Researcher: What is the target?

Modeller: A leucine-rich repeat protein from an unclassified Apibacter, possibly just one domain of it. The site is a short stretch of strand near its N-terminus together with neighbouring loops, and the binder is a nanobody of 116 residues.

Researcher: Here is the target sequence: TPFNGNVILPPNLKEIPNLMFSQFTGSVTLPAALETIEHKAFLLAKIDKLDFSSTPNLNTIKDRAFEALEITSNNNTLDFSKNLKLTSFIPN

And here is the starting nanobody: QVQLVESGGGLVRTGGSLRLSCAASGSISSDHLMKWYRQAPGLQREWIATINSEGIAVYASSVEGRFTGSRENEETVYLYLNNLEPEDTAVYYCEVLDGDTDRLYWGQGTQVTVSS

The two are predicted to dock like this:
């Protein structure tokens, strides 16, 4: 069911847990301390923007984390150019 | 099949508090999300909180600091509504996302009315 939501995650949170934003629609401000995005964390989500430039400690993305994710503000793309610690990306 | 029952709604004065509960029954996976939404008359349904299977909760900015979600057990979550304002008047809905099937289930809602 369509709706809008706006979430600002605590800046010291180090992980986006399993499923947490699965099928979520809205805005998510990522924690600055983020290290891990867990299994199916954004599965089928519809996010207006998802900014990884402010999460320099991100190092792990688990399987299916962005499967079927729709990003409206960035031509449906994710930009990890600032995520220099990203060493583990488990494809779906 | 999963059935959801919300309860705890009612009429309260501005500044008051309520505790809503959402209880799931039926065949629910251990890896699921329980989400809270609300819908005021004439408005779109608004997501307000998610509580995962481990009890970790996230909140919409509109309610952060006033509402607190907690997990009682695998089948039941609560939403504590504090410092209520008339703008919080809405039907509050529970939704379950089953982590194994990715299916969504909805409750029928519980009315919260905040008087001035």

How should I read your answers?

Modeller: The structures and all effects on binding are a prediction model's presumably reasonable guesses, and none has been measured. Numbering runs sequentially along each chain and follows no antibody scheme. Edits are always in the binder, and each mutant is built on and compared with the running best, initially the starting design.

Researcher: What happens with D31E in CDR1 and L104N in CDR3?

Modeller: Predicted binding is weaker, so the starting design stays. D31 only grazes target N18 and L19, whereas the longer E31 hydrogen-bonds to N18. But L104 rests against target Q23, and N104 hardly reaches it. That loss may outweigh the new bond, though the two edits aren't separated.

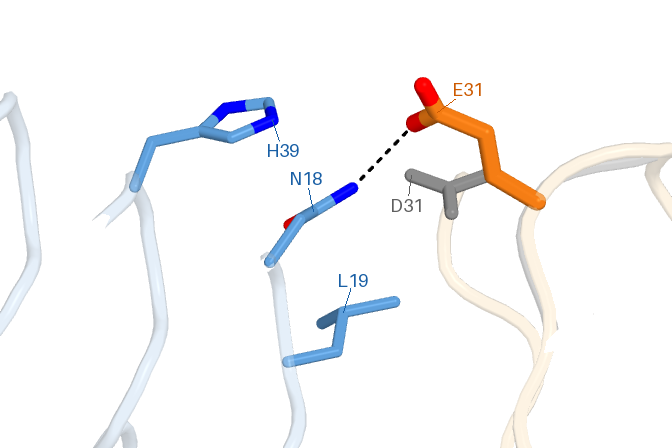
D31E beside target N18, L19 and H39, with the old side chain gray, the new one orange and target residues blue. Here and below, any dashes link polar atoms that lie close in one sampled model; only those that persist from model to model count as bonds in the text.

Researcher: And K35S in CDR1 with V58M in CDR2?

Modeller: This mutant scores far below the start and is dropped. The model cannot place it reliably, so there are no new contacts to read. K35 donates a hydrogen bond to the backbone of target S22, a gap serine is probably too short to span. V58 sits against target M20, where methionine might crowd it. Either edit could be responsible.

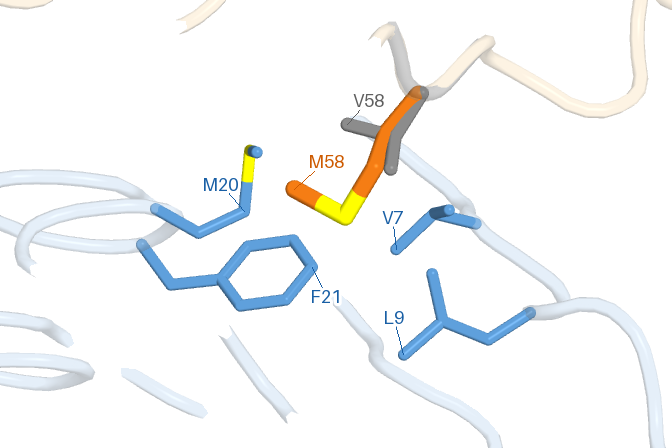
V58M laid onto the earlier design's pose, with target V7, L9, M20 and F21.

Researcher: What about L97E and D102H, both in CDR3?

Modeller: Predicted binding is stronger, and this becomes the running best. L97 simply leans on target S22, while E97 hydrogen-bonds to target S22 and Q23 and lies against Q23. H102 keeps the backbone bond to Q23 and trades D102's salt bridge with target K40 for a hydrogen bond, also settling against target K40 and L43. Glutamate seems to suit the polar patch, and the histidine ring offers more surface than aspartate.

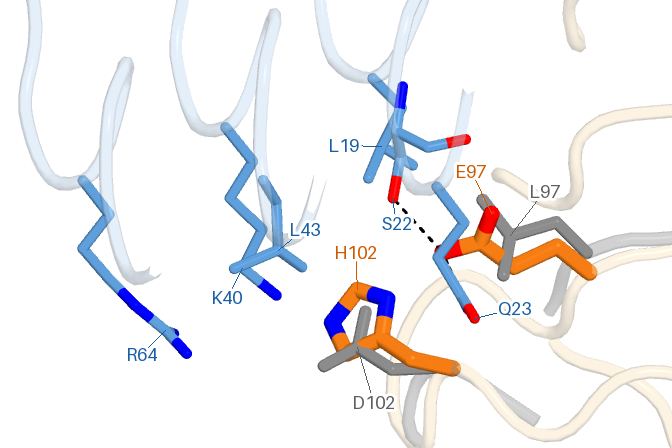
D102H and L97E among target L19, S22, Q23, K40, L43 and R64.

Researcher: How does I56R in CDR2 do with G99D in CDR3?

Modeller: It falls far below the running best. I56 covers target P17 and M20, but R56 merely brushes target E15. D99 keeps glycine's backbone bond to target K40, adds a salt bridge to it and touches target L19. Yet the nanobody sits differently, and binder K35 loses its bond to target S22. The salt bridge apparently cannot make up for that disruption.

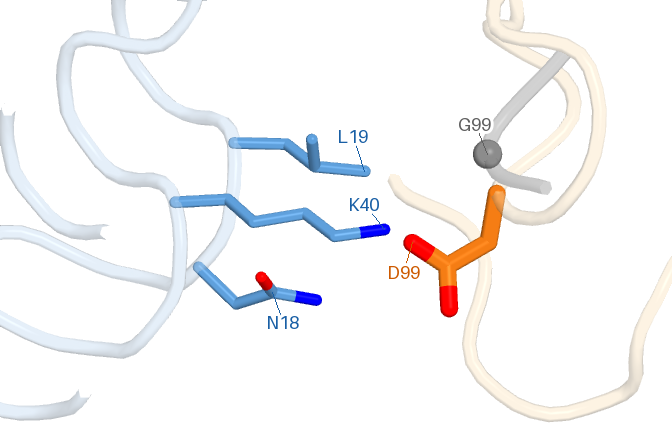
G99D with target N18, L19 and K40.

Researcher: Suppose we take V58T and Y59F in CDR2.

Modeller: Binding is predicted to be much weaker. V58 nestles against target L9 and M20, while T58 ends up at target L13 as the nanobody moves. Y59 skims target N6 and V7, and F59 skims target P10 instead. Binder K35 swaps the backbone of target S22 for that of M20. A hydroxyl at 58 may suit this greasy patch poorly, although Y59F could contribute.

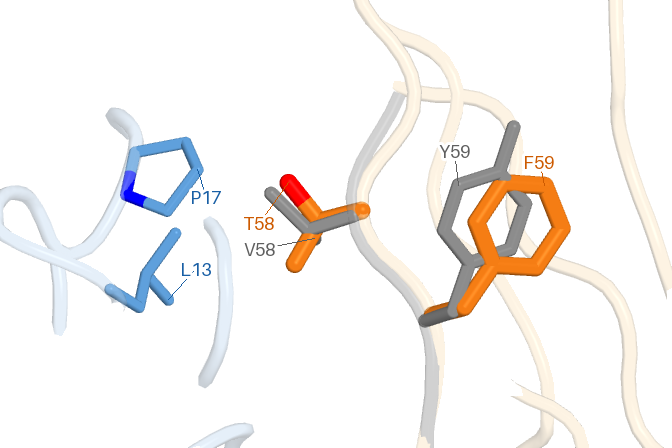
V58T and Y59F, with the old binder laid onto the new pose, near target L13 and P17.

Researcher: And D31T with Y59D?

Modeller: That scores far below the running best. T31 retains only a faint touch on target L19, and D59 has no consistent partner. Nearby, binder I56 comes off target M20 and binder V58 off target L9. Aspartate at 59 may unsettle CDR2, but the edited residues' own contacts are too slight to explain the drop.

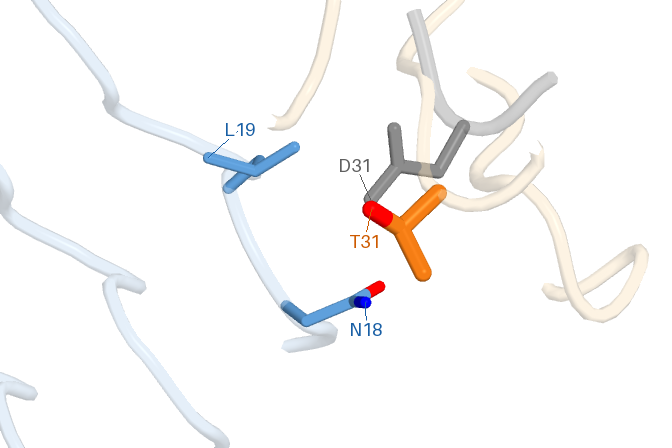
D31T next to target N18 and L19.

Researcher: What if D31E comes with T50N in CDR2?

Modeller: The mutant scores above the running best and replaces it. E31 now lies against target L19, although binder L33 loses that contact. T50 scarcely meets target M20, whereas the amide of N50 hydrogen-bonds to its backbone. Binder N52 also gains a bond to the backbone of target N18, and binder E97 settles against target S22. Holding the loop by its main chain plausibly helps, though the credit belongs to the pair.

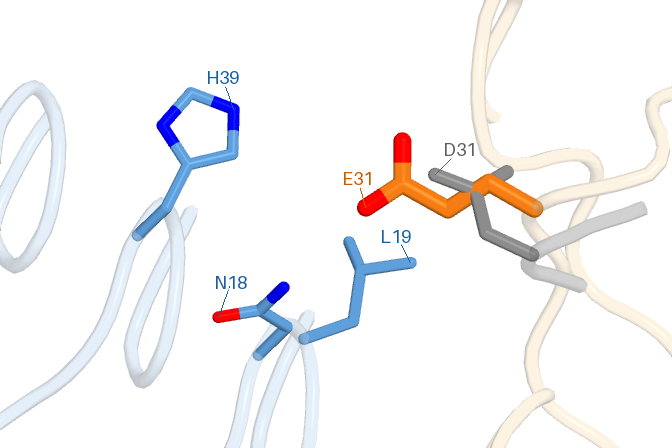
D31E alongside target N18, L19 and H39.

Researcher: How about I56T and L104S?

Modeller: Predicted binding is about the same, so the running best is unchanged. T56 covers target P17 and M20 as isoleucine does, perhaps because it too is branched and carries a methyl group. S104 gives up leucine's contact with target Q23, and binder E97 eases off target S22, at little apparent net cost.

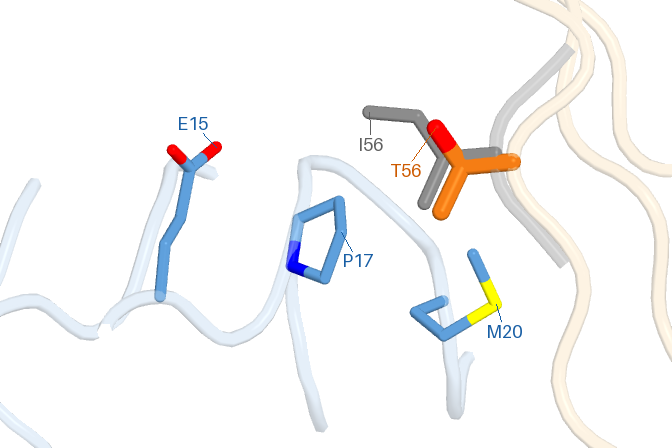
I56T with target E15, P17 and M20.

Researcher: What do Y59L and L104N give?

Modeller: Stronger predicted binding, and both edits are carried forward. L59, like tyrosine, only skirts the target strand around V7. N104 replaces leucine's nonpolar contact with a hydrogen bond to target Q23, amide to amide. Binder L33 regains target L19, while binder E97 rests less on target S22 and binder E54 approaches target E15, also negative. N104 makes no such bond in the first mutant, so its value may depend on its surroundings, perhaps the nearby E97.

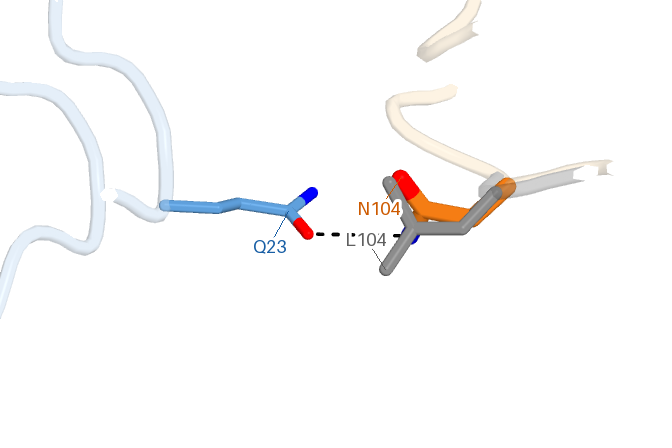
L104N and target Q23.

Researcher: What about L33M in CDR1 together with N50S?

Modeller: Predicted binding weakens sharply, and neither edit is kept. M33 touches target L19 and M20 just as leucine does. S50, however, loses the bond to the M20 backbone, while binder N52 loses its bond to target N18 and binder V58 leaves target L9. Serine is probably too short to stand in for asparagine, though methionine may share the blame.

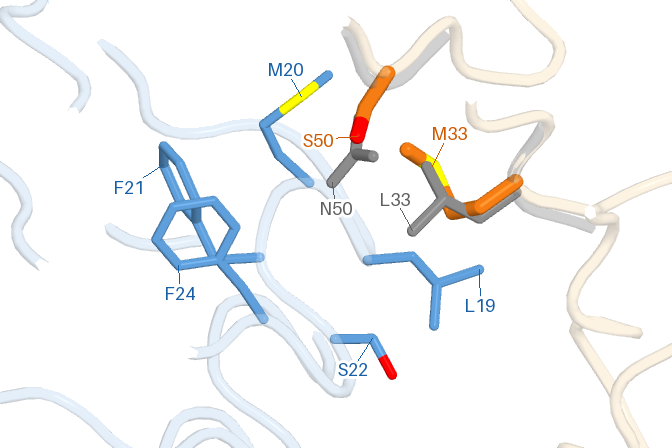
L33M and N50S among target L19, M20, F21, S22 and F24.

Researcher: And A57G with V58L, in CDR2?

Modeller: This one scores below the running best. Residue 57 hardly touches target M20 either way. L58 keeps target M20 and F21 but exchanges target L9 for V7, while binder L33 slips off M20 and binder W47 off target G5. The larger leucine may nudge its neighbours, or glycine may loosen the backbone.

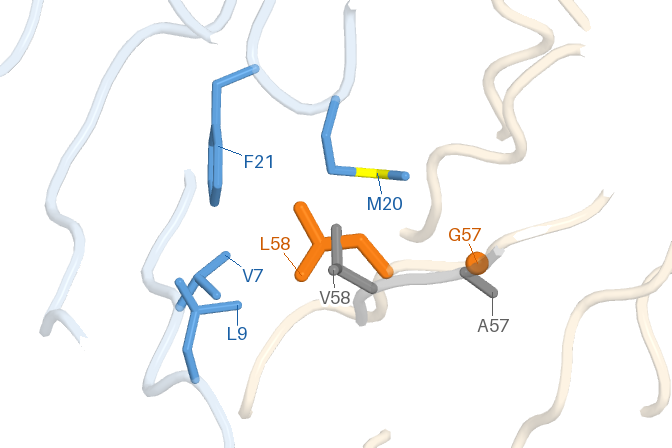
V58L and A57G with target V7, L9, M20 and F21.

Researcher: How do E31P and G99A fare?

Modeller: They land far below the running best. P31 stays against target L19 but cannot make the hydrogen bond that E31 now has to target N18. A99 keeps the backbone bond to target K40 and adds contact with L19. Meanwhile binder L33 loses target L19 and M20, and binder H102 no longer lies along K40. Proline may distort CDR1, or even a methyl at 99 may intrude.

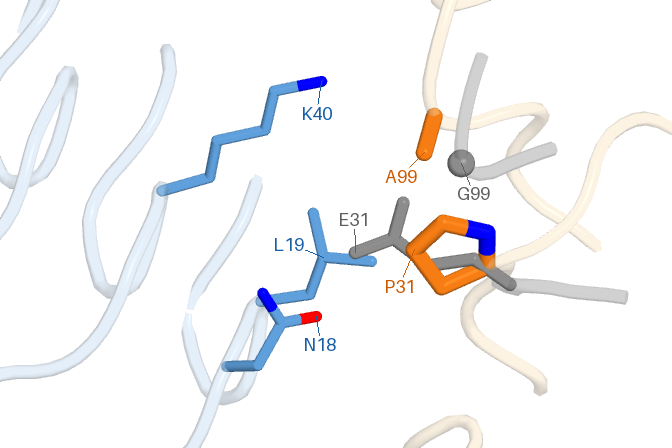
E31P and G99A near target N18, L19 and K40.

Researcher: What happens with N50F and I56P?

Modeller: Much weaker binding is predicted. F50 abandons the backbone bond to target M20 and presses against target P17 and M20, the surface I56 normally covers, while P56 makes no lasting contact. The nanobody is displaced, and binder K35 loses target S22. The ring's bulk and proline's rigidity are both plausible causes.

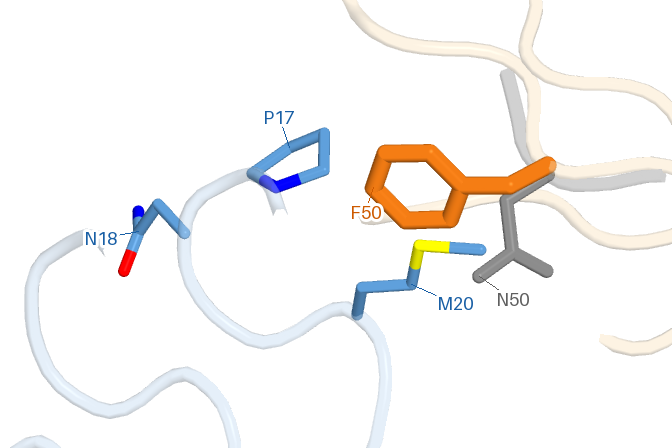
N50F, with the old binder laid onto the new pose, beside target P17, N18 and M20.

Researcher: And L33F with A57D?

Modeller: The mutant scores far below the running best, with no trustworthy placement on the target. L33 fits against target L19 and M20, where a ring may be too large. A57 is at the fringe of M20, where a charge may be unwelcome. Without a dependable structure, both remain guesses.

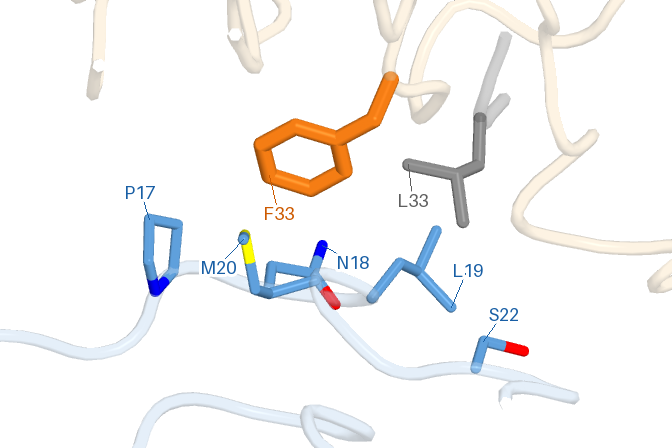
L33F with target P17, N18, L19, M20 and S22.

Researcher: What about E31Q and L59N?

Modeller: The prediction is essentially level, and the running best stays. Q31 keeps the hydrogen bond to target N18 but no longer rests on target L19. N59, like leucine, only brushes target V7. This suggests that position 31 can do without a negative charge and that 59 need not be hydrophobic.

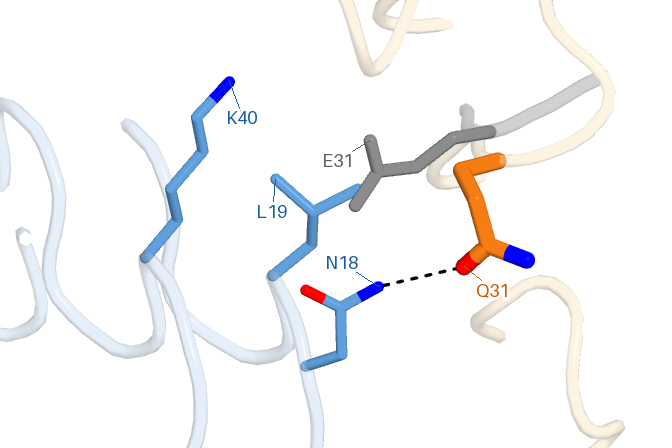
E31Q beside target N18, L19 and K40.

Researcher: How does N52D in CDR2 do with G99Y?

Modeller: Predicted binding is far weaker. N52 bonds to the backbone of target N18 and touches target M20. D52 loses both and sits against target P17, near the negative target E15. Y99 leans on target N18 and L19 but loses the backbone bond to target K40. The nanobody reorients, separating binder K35 from target S22. Charge repulsion and crowding could each contribute.

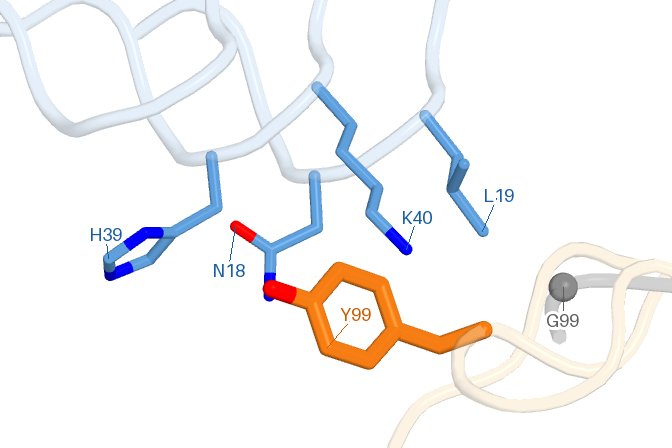
G99Y among target N18, L19, H39 and K40.

Researcher: And L59W with G99F?

Modeller: It scores far below the running best, and the model finds no convincing arrangement for the complex. L59 only skims target N6 and V7, while G99 comes close enough to bond to target K40 through its backbone. Every replacement at 99 accompanies a large drop, suggesting little room there, but each comes with a second edit, here a bulky tryptophan.

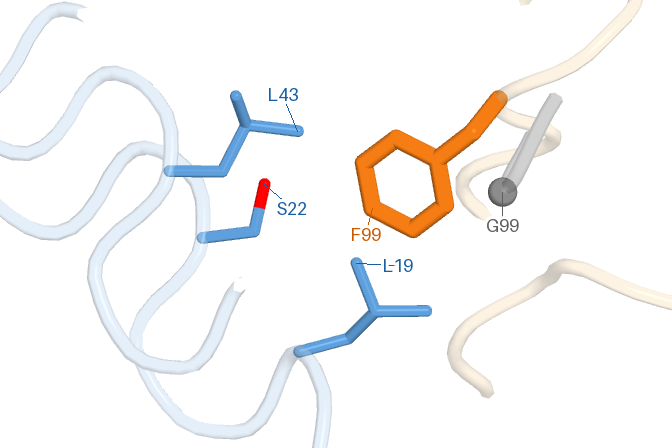
G99F with target L19, S22 and L43.

Researcher: Which design is best overall?

Modeller: The one carrying D31E, T50N, Y59L, L97E, D102H and L104N. It scores far above the start, and its interface is predicted with confidence.

Its sequence is: QVQLVESGGGLVRTGGSLRLSCAASGSISSEHLMKWYRQAPGLQREWIANINSEGIAVLASSVEGRFTGSRENEETVYLYLNNLEPEDTAVYYCEVEDGDTHRNYWGQGTQVTVSS

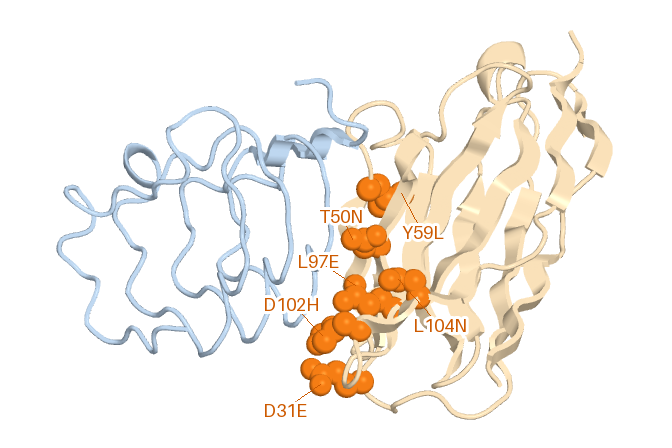
The whole final complex, with the target pale blue, the binder pale orange and side chains that differ from the start as orange spheres.

Researcher: So what does this target want from a binder?

Modeller: The predictions favor a close hydrophobic fit around target M20, bordered by hydrogen bonds. Binder L33, I56 and V58 surround that methionine, with threonine apparently tolerated at 56. In the framework, W47 covers target G5, V7 and F24, and S61 bonds to target N6.

They also favor donors for the target loop's backbone: binder K35 to S22, N50 to M20 and N52 to N18. Glutamate or glutamine at binder 31 reaches target N18. In CDR3, E97 and N104 offer polar partners to target Q23, H102 lies against target K40 and L43, and G99 leaves room for a close backbone approach to K40.

Since the edits come in pairs, the cautions are inferences. The predictions argue against a side chain at 99, losing K35, replacing V58, shortening or enlarging N50, extra bulk at 33, arginine or proline at 56, and aspartate at 52, 57 or 59. New contacts do not appear to pay when they pull the nanobody away from this arrangement.